Researcher: The target is a GYD domain-containing protein from Alphaproteobacteria: MITMMIKFKYTPEAMKAIFLSGDDRKEAMKKMIEPLGGKFISSYGMQGQYYHMMMIAEFPSMTEYLAVAAKGIFLGGAIADYKAIQLIPTDTLQAASKLIDNIEYKAPSN

The starting design is a 93-residue minibinder: LEEDYRELARLQQELRQIEARFAEKTRGYRERQARAIARLKASGGKDSKALTEIFQQQAKIQARSDPFEPEADRVQAQIYDVEMRIAEKLAAS

Predicted starting complex, target first:
């Protein structure tokens, strides 16, 4: 599983359409992600930011993320700009810490 | 209230100027990406080479966003403050 954060900005046209219809974009995101074995985690509006929306989701691999991004962003036409960041869960950092003592390494200057 | 709308228009123009500089710095990447998106659409989503090109260009665009993002966020925060001031005045009337 990989965890992705996507910060994005809707086009003005898409924002109007969502506002006027009361469209629940959370359900649209779940419908794309869940059939691929992914999990929608959360979404938020970000006040006073250029990217005014943010979403966090889990995917089985980079493959499923790229498929969802292609469909939702590039084929969908509602997203004006975005930035994707892979997140590291703190449990993953704790698991990595437990492995440190199992690693042998000699630095090139030592 | 009228002064607030004038300030909002000025800030929106400033944001457009910041966006135009980012677009100029990423123009080549965005042009290649747009052509690849058109190929992907024409193939019904099946052109894997177009898909690869789209994400390669996106990585280059995203790498250029670091100096743009704080400048855009500063102006966007000012826009938000003005919009809230307008909303408060309208609610008070």
């Amino acid at each position: 599983m990989i965890t992705m954060m996507i910060k994005f900005k809707y086009t003005p046209e898409a924002m109007k359409a969502i506002f006027l219809s009361g469209d629940d974009r959370k359900e649209a995101m779940k419908k794309m992600i869940e059939p691929l074995g992914g999990k929608f985690i959360s979404s938020y509006g970000m006040q006073g930011q250029y990217y005014h929306m943010m979403m966090i989701a889990e995917f089985p691999s980079m493959t499923e993320y790229l498929a969802v991004a292609a469909k939702g962003i590039f084929l969908g036409g509602a997203i004006a700009d975005y930035k994707a960041i892979q997140l590291i869960p703190t449990d993953t950092l704790q698991a990595a810490s437990k492995l440190i003592d199992n690693i042998e390494y000699k630095a090139p200057s030592n | 209230l009228e002064e607030d709308y004038r300030e909002l228009a000025r800030l929106q123009q400033e944001l457009r100027q910041i966006e135009a500089r980012f677009a100029e710095k990423t123009r080549g990447y965005r042009e290649r990406q747009a052509r690849a998106i058109a190929r992907l659409k024409a193939s019904g989503g099946k052109d894997s080479k177009a898909l690869t090109e789209i994400f390669q260009q996106q990585a280059k665009i995203q790498a250029r966003s670091d100096p743009f993002e704080p400048e855009a966020d500063r102006v966007q925060a000012q826009i938000y403050d003005v919009e809230m001031r307008i909303a408060e005045k309208l609610a008070a009337s």

How does it sit?

Modeller: All structures and outcomes here are computed predictions, with no binding measurements behind them. The binder's second helix makes most of the contacts, helped by the first. It spans a hydrophobic helical patch around target Phe74, strands carrying target Lys7 and Lys83, and the target's loop from Gln47 to Tyr51.

Researcher: The first candidate changes binder Leu51 to Ile. The leucine grazes target Ala70. Might it be expected to bind more poorly?

Modeller: No, binding should be similar. Isoleucine makes no steady contact, and binder Asp66 loses its salt bridge to target Lys83. Swapping similar hydrophobic residues at the interface's edge seems to matter little.

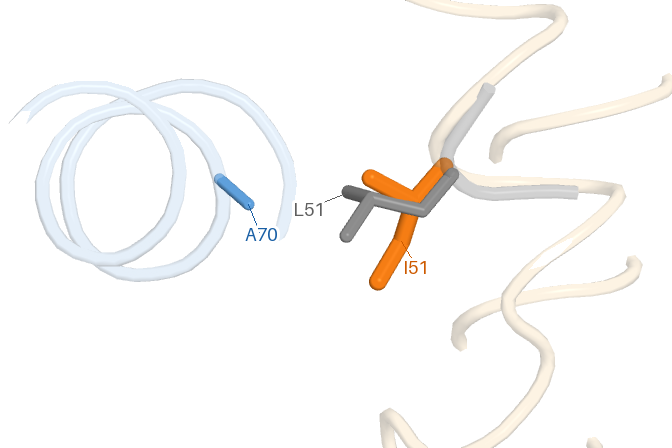
Binder Leu51 to Ile beside target Ala70, with the old side chain gray, the new one orange and the target blue. In every panel, a dashed line is a polar contact in that particular model; the text counts only contacts that most of the models share.

Researcher: Take binder Arg30 to Tyr, Lys41 to Leu, Gln58 to Leu and Phe68 to Val together. Arg30 brushes target Asp81, while Lys41 lies against target Leu75 and Phe68 against target Tyr50. Gln58 touches target Phe74 and Tyr82, hydrogen-bonding to the latter's backbone. Tell me what this does to predicted affinity.

Modeller: It lowers it greatly, leaving no reliable binding pose. Leucine's side chain cannot hydrogen-bond and valine offers less surface than phenylalanine, but no single change can be blamed.

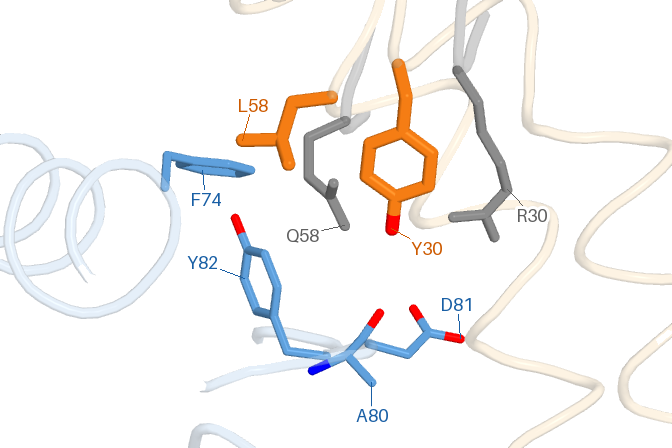
Binder Arg30 to Tyr and Gln58 to Leu, overlaid on the earlier pose near target Phe74, Asp81 and Tyr82.

Researcher: Binder Glu19 rests against target Tyr50. Will Glu19 to Ser let the binder engage more strongly?

Modeller: No, about as strongly, by prediction. The shorter serine hardly reaches the ring, so that packing appears dispensable in this design.

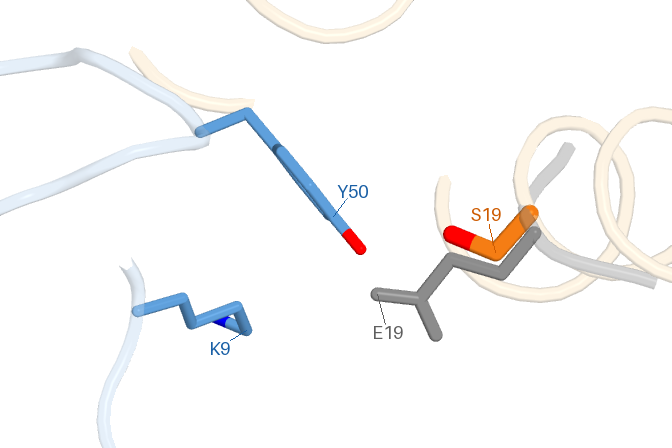
Binder Glu19 to Ser near target Lys9 and Tyr50.

Researcher: How does binder Gln58 to Lys change affinity? The glutamine touches target Phe74 and Tyr82 and bonds to Tyr82's backbone.

Modeller: It is predicted to raise it, making this the running best. Lysine keeps both Tyr82 contacts and trades Phe74 for a salt bridge with target Asp81, the likely source of the gain. Elsewhere, binder Leu15 now packs against target Tyr50 and binder Glu19 hydrogen-bonds to it, though the bridge from binder Asp66 to target Lys83 goes.

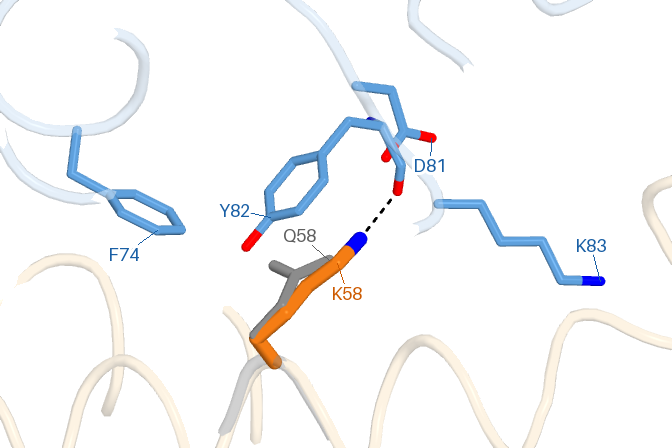
Binder Gln58 to Lys among target Phe74, Asp81, Tyr82 and Lys83.

Researcher: Binder Arg30 now has no steady target contact. Is Arg30 to Gln better, worse or the same as the running best?

Modeller: About the same in predicted binding. Glutamine makes no lasting contact either, so the positive charge seems unnecessary here.

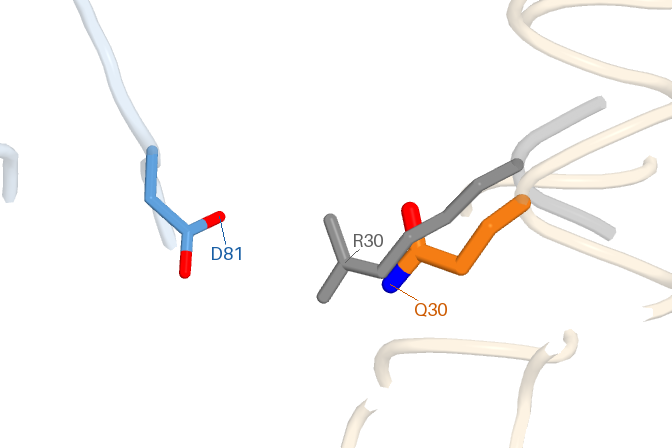
Binder Arg30 to Gln near target Asp81.

Researcher: Might binder Lys58 to Tyr be expected to bind more poorly? The lysine holds target Asp81 and Tyr82.

Modeller: Yes, poorer binding is expected. Tyrosine packs against Tyr82 and bonds to target Ala84's backbone, but loses the salt bridge and the bond to Tyr82. Binder Gln62 lets go of target Lys83 and Ala84, and binder Phe55 of target Ala70. The neutral ring probably both misses the charge pairing and crowds its neighbours.

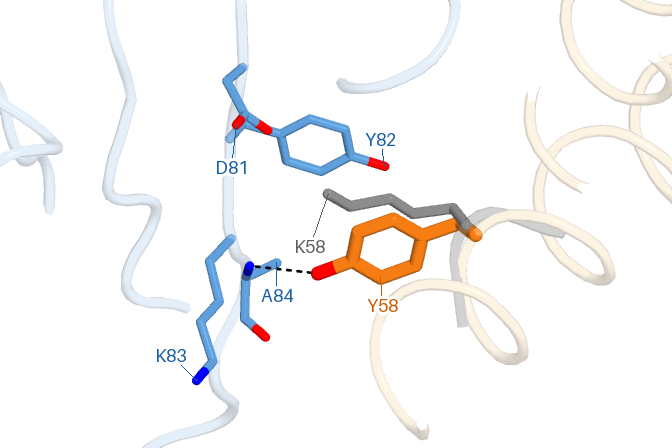
Binder Lys58 to Tyr beside target Asp81, Tyr82, Lys83 and Ala84.

Researcher: Another candidate combines binder Phe55 to Arg, Ala72 to Ile, Gln76 to Leu and Tyr80 to Ile. Phe55 covers target Leu66, Ala69, Ala70 and Phe74, and the other three line the target's loop from Gln47 to Tyr50. Tell me the effect on affinity.

Modeller: Predicted affinity falls sharply, and no dependable pose emerges. A charge on the hydrophobic patch could be responsible, as could the altered fit along the loop. This candidate cannot separate them.

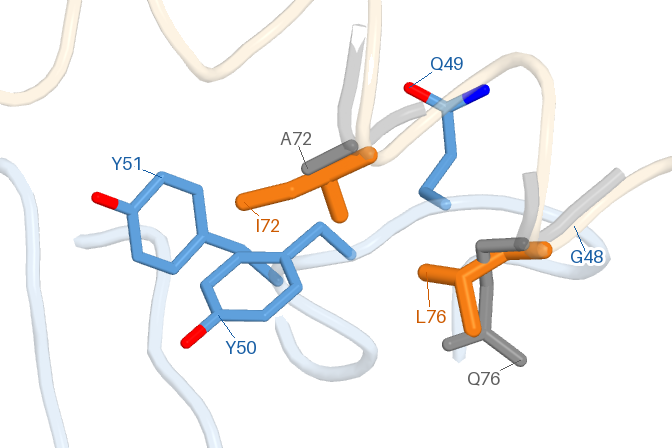
Binder Gln76 to Leu and Ala72 to Ile, overlaid on the earlier pose beside target Gly48 to Tyr51.

Researcher: Consider binder Glu19 to Pro, Arg30 to Asn, Glu69 to Asp and Gln76 to Arg. Glu19 bonds to target Tyr50, Arg30 is free, and Gln76 lies along target Gly48 to Tyr50. Glu69 bridges target Lys7 and Lys83 and touches target Tyr51. Will this engage more strongly?

Modeller: No, far less strongly in the prediction, with no trustworthy pose. Proline can disrupt a helix and aspartate has less reach than glutamate, though neither is isolated here.

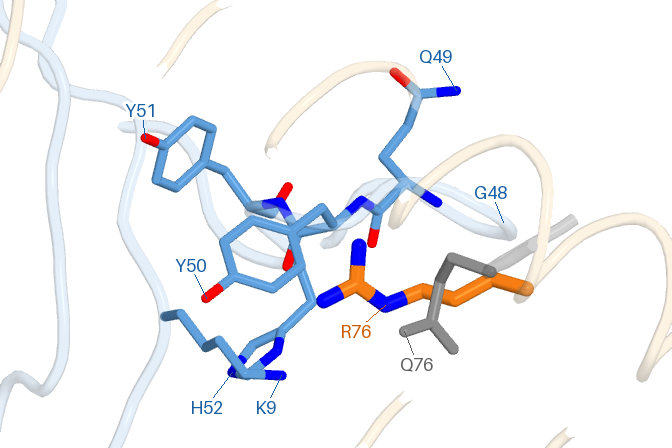
Binder Gln76 to Arg, overlaid on the earlier pose near target Lys9 and Gly48 to His52.

Researcher: How do binder Phe22 to Asn, Leu51 to His, Asp66 to His and Gln76 to Glu together change affinity? Phe22 has no steady target contact, Leu51 and Asp66 skim target Ala70 and Lys83 respectively, and Gln76 follows the target's loop.

Modeller: They probably lower it a great deal, and the complex cannot be modelled with confidence. Replacing two hydrophobic residues might unsettle the binder itself, or the loop might disfavor the added charge. The cause stays unresolved.

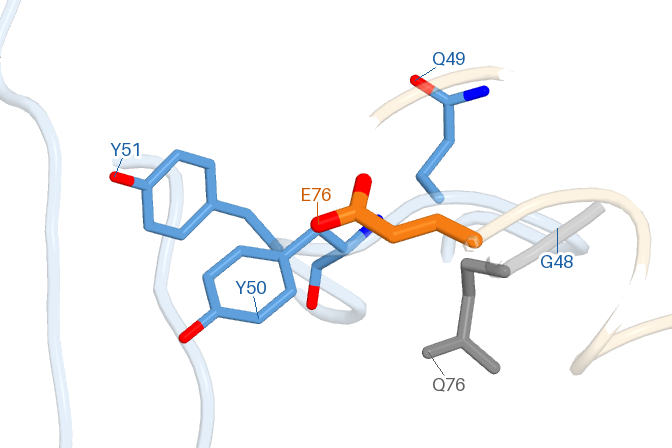
Binder Gln76 to Glu, overlaid on the earlier pose beside target Gly48 to Tyr51.

Researcher: Binder Pro70 sits in the second helix, with no steady target contact. Is Pro70 to Glu better, worse or the same?

Modeller: Better in predicted binding, and it becomes the running best. Glutamate stays clear of the target too, but binder Asp66 regains its bridge to target Lys83. Proline lacks the backbone NH that helices use for hydrogen bonding, so replacing it may steady this stretch of the interface.

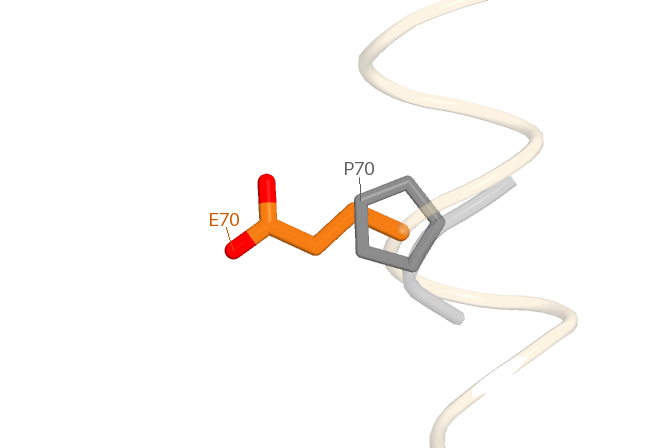
Binder Pro70 to Glu, with no target residue close enough to draw.

Researcher: Binder Leu15 packs against target Tyr50. Might Leu15 to Phe be expected to bind more poorly?

Modeller: Yes, it should. Phenylalanine still meets Tyr50, but binder Glu19 and Gln76 both lose touch with that residue. The larger ring seems to displace other contacts.

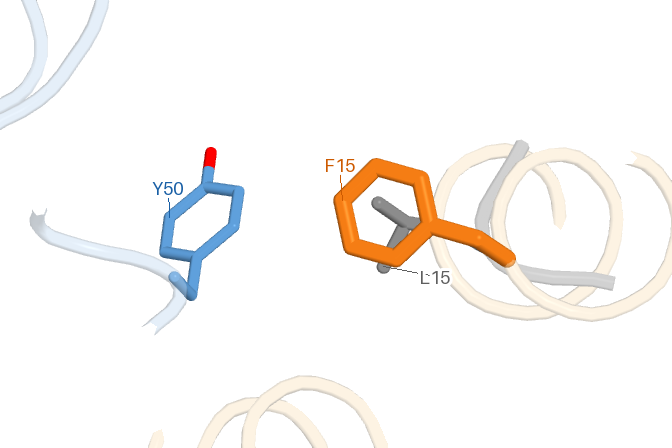
Binder Leu15 to Phe beside target Tyr50.

Researcher: Binder Glu69 pairs with target Lys7 and Lys83 and touches target Tyr51. Tell me what Glu69 to Lys does to affinity.

Modeller: It lowers predicted affinity drastically, and no convincing pose remains. Reversing the charge likely turns two salt bridges into repulsion from both lysines.

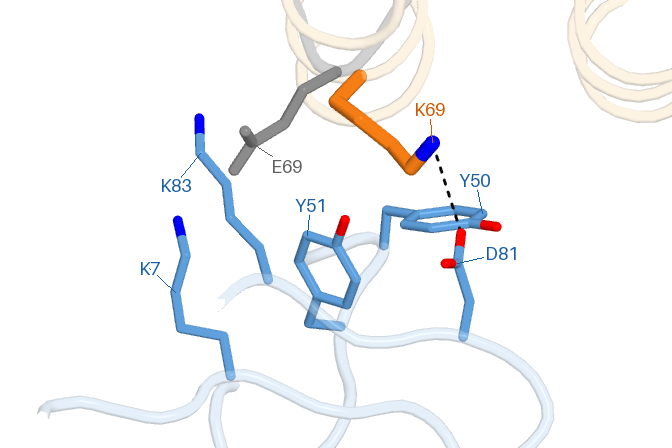
Binder Glu69 to Lys near target Lys7, Tyr50, Tyr51, Asp81 and Lys83.

Researcher: Will binder Phe55 to Tyr strengthen engagement? The phenylalanine covers target Leu66, Ala69, Ala70 and Phe74.

Modeller: No, it should bind about as strongly. Tyrosine keeps the packing against Leu66 and Phe74 and hydrogen-bonds to the backbone of Leu66 and Ala70. Those bonds may just offset the packing lost on the alanines.

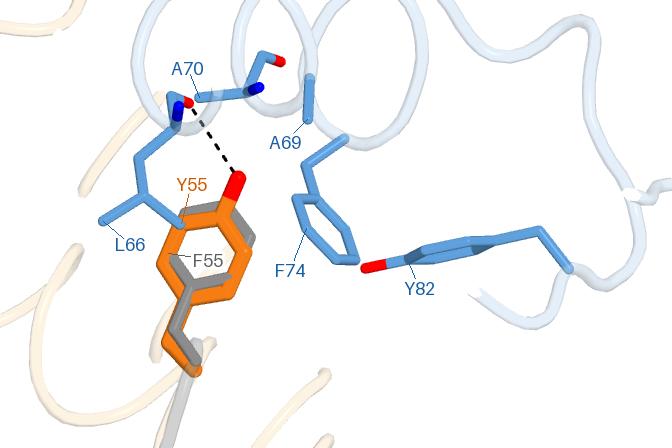
Binder Phe55 to Tyr among target Leu66, Ala69, Ala70, Phe74 and Tyr82.

Researcher: Binder Tyr80 lies against target Gln47 and Gly48. How does Tyr80 to Arg change affinity?

Modeller: It probably lowers it. Arginine keeps both contacts and hydrogen-bonds to Gln47, so the contacts don't explain the drop. A rigid ring may suit this loop better than a flexible, charged chain.

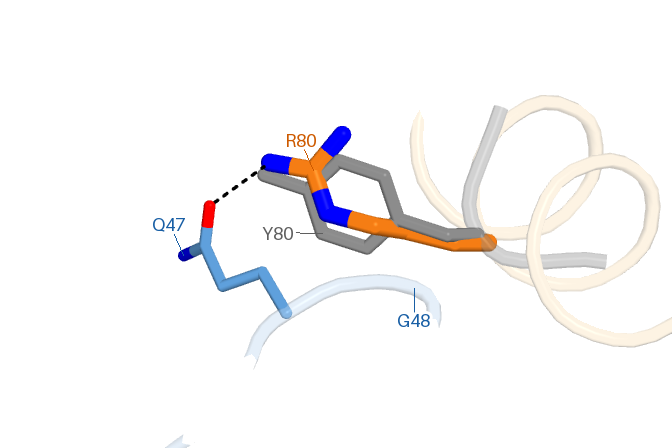
Binder Tyr80 to Arg beside target Gln47 and Gly48.

Researcher: Take binder Arg30 to Gln, Ile54 to Ala, Asp73 to Asn and Asp81 to Ser. Ile54 touches target Phe74, Asp73 bonds to target Tyr50's backbone, and the other two make no steady contact. Better, worse or the same?

Modeller: Better, by prediction, so all four carry forward into the running best. Asn73 keeps the backbone bond and adds one to target Gln49, plausibly because an amide can donate as well as accept. Ala54 still touches target Phe74, which binder Leu40 now reaches too. Arg30 to Gln made little difference alone earlier, but the credit cannot be assigned to any one change.

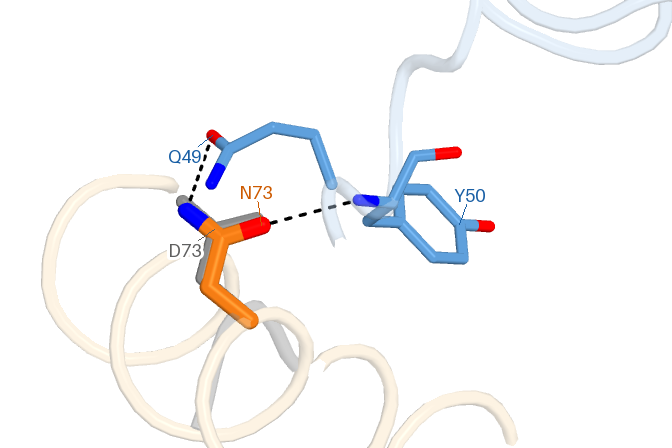
Binder Asp73 to Asn beside target Gln49 and Tyr50.

Researcher: Binder Phe68 rests on target Tyr50. Might Phe68 to Ala be expected to bind more poorly?

Modeller: Yes, weaker binding is expected. Alanine cannot reach Tyr50, and binder Asn73 loses its bond to target Gln49. A new salt bridge from binder Glu19 to target Lys9 apparently fails to make up for the missing ring.

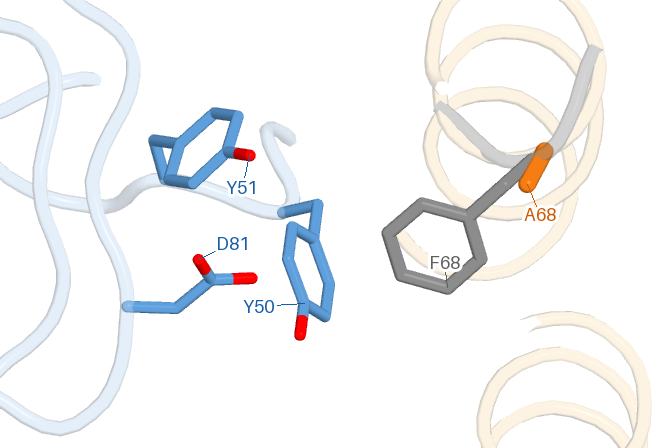
Binder Phe68 to Ala near target Tyr50, Tyr51 and Asp81.

Researcher: Binder Glu19 packs against and hydrogen-bonds to target Tyr50. Tell me what Glu19 to Phe does to affinity.

Modeller: Predicted affinity drops steeply. Phenylalanine touches Tyr50 but cannot make the hydrogen bond, and binder Leu15 loses its contact there. Since serine was tolerated before that bond appeared, hydrophobic bulk may be as much the problem as the lost bond.

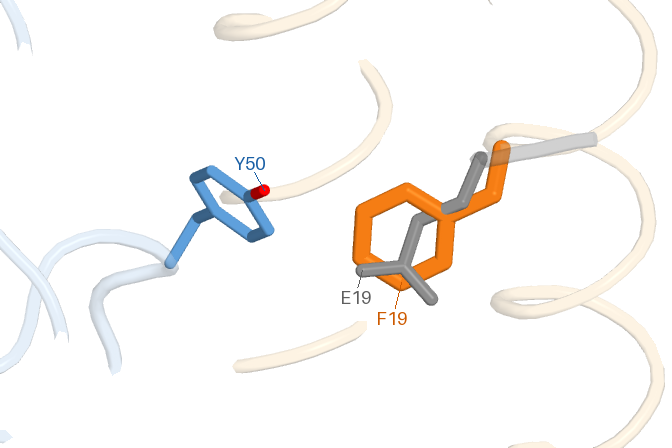
Binder Glu19 to Phe beside target Tyr50.

Researcher: Will binder Leu15 to Tyr, replacing the leucine against target Tyr50, give stronger engagement?

Modeller: No, the prediction is weaker. Tyrosine only skims target Lys9 and Tyr50, and binder Glu19 again loses its hold on Tyr50. As with phenylalanine, a ring seems too bulky here.

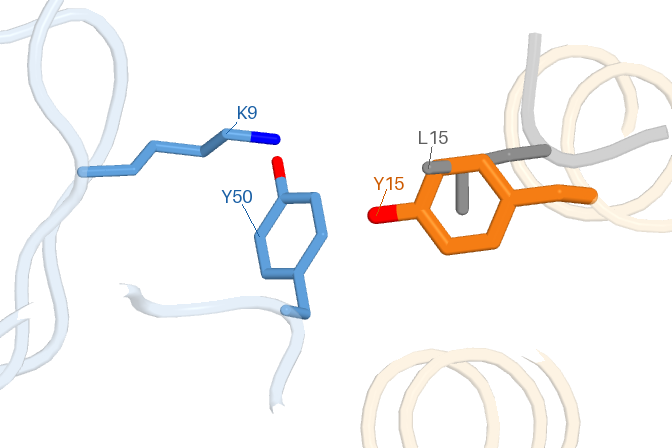
Binder Leu15 to Tyr near target Lys9 and Tyr50.

Researcher: How do binder Leu15 to Val, Phe55 to Met, Lys58 to Ser and Glu69 to Asp together change affinity? On the target, Leu15 touches Tyr50, Phe55 covers the hydrophobic patch, Lys58 holds Asp81 and Tyr82, and Glu69 meets Lys7, Lys83 and Tyr51.

Modeller: They probably lower it greatly. Val15 keeps its contact, while Met55 drops target Ala70, which binder Leu51 picks up. Ser58 only hydrogen-bonds to target Tyr82, and Asp69 holds only target Lys83. The lost salt bridges are a plausible cause, though no change is isolated.

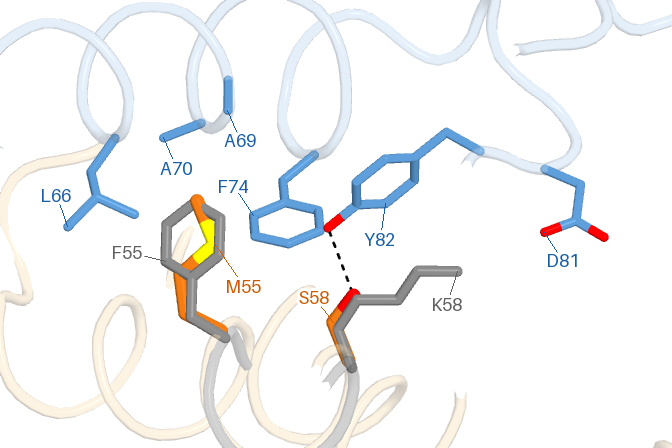
Binder Phe55 to Met and Lys58 to Ser near target Leu66, Ala69, Ala70, Phe74, Asp81 and Tyr82.

Researcher: Which design is best overall?

Modeller: The one carrying binder Arg30 to Gln, Ile54 to Ala, Gln58 to Lys, Pro70 to Glu, Asp73 to Asn and Asp81 to Ser. It is predicted to bind far better than the start, with a confidently modelled interface.

Its sequence is: LEEDYRELARLQQELRQIEARFAEKTRGYQERQARAIARLKASGGKDSKALTEAFQQKAKIQARSDPFEEEANRVQAQIYSVEMRIAEKLAAS

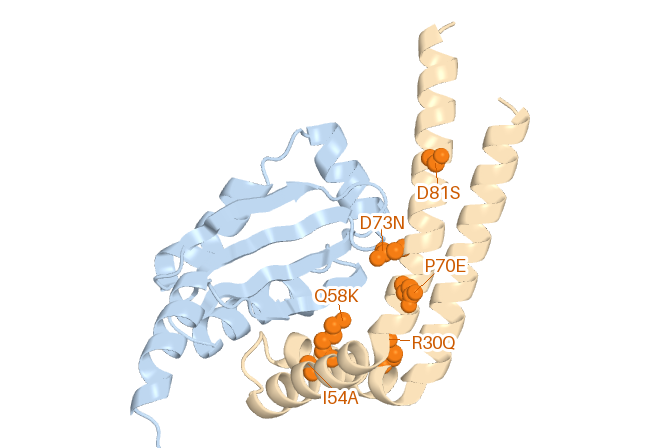
The whole final complex, target pale blue and binder pale orange, with side chains that differ from the start as orange spheres.

Researcher: So what does this target want from a binder?

Modeller: The predictions favor matched charges along the strands: binder Lys58 facing target Asp81, and binder Glu69 facing target Lys7 and Lys83. On the hydrophobic patch around target Phe74, either Phe or Tyr serves at binder position 55.

Around target Tyr50, they favor the binder's aromatic Phe68, medium-sized Leu15 and polar Glu19. Binder Asn73, Gln76 and Tyr80 follow the target's loop, although Asn73 and Gln76 are never examined alone. Binder position 70 does better with glutamate than proline, despite making no steady contact.

In the binder, the predictions argue against a positive charge at 69, aromatic rings at 15, 19 or 58, alanine at 68 and arginine at 80.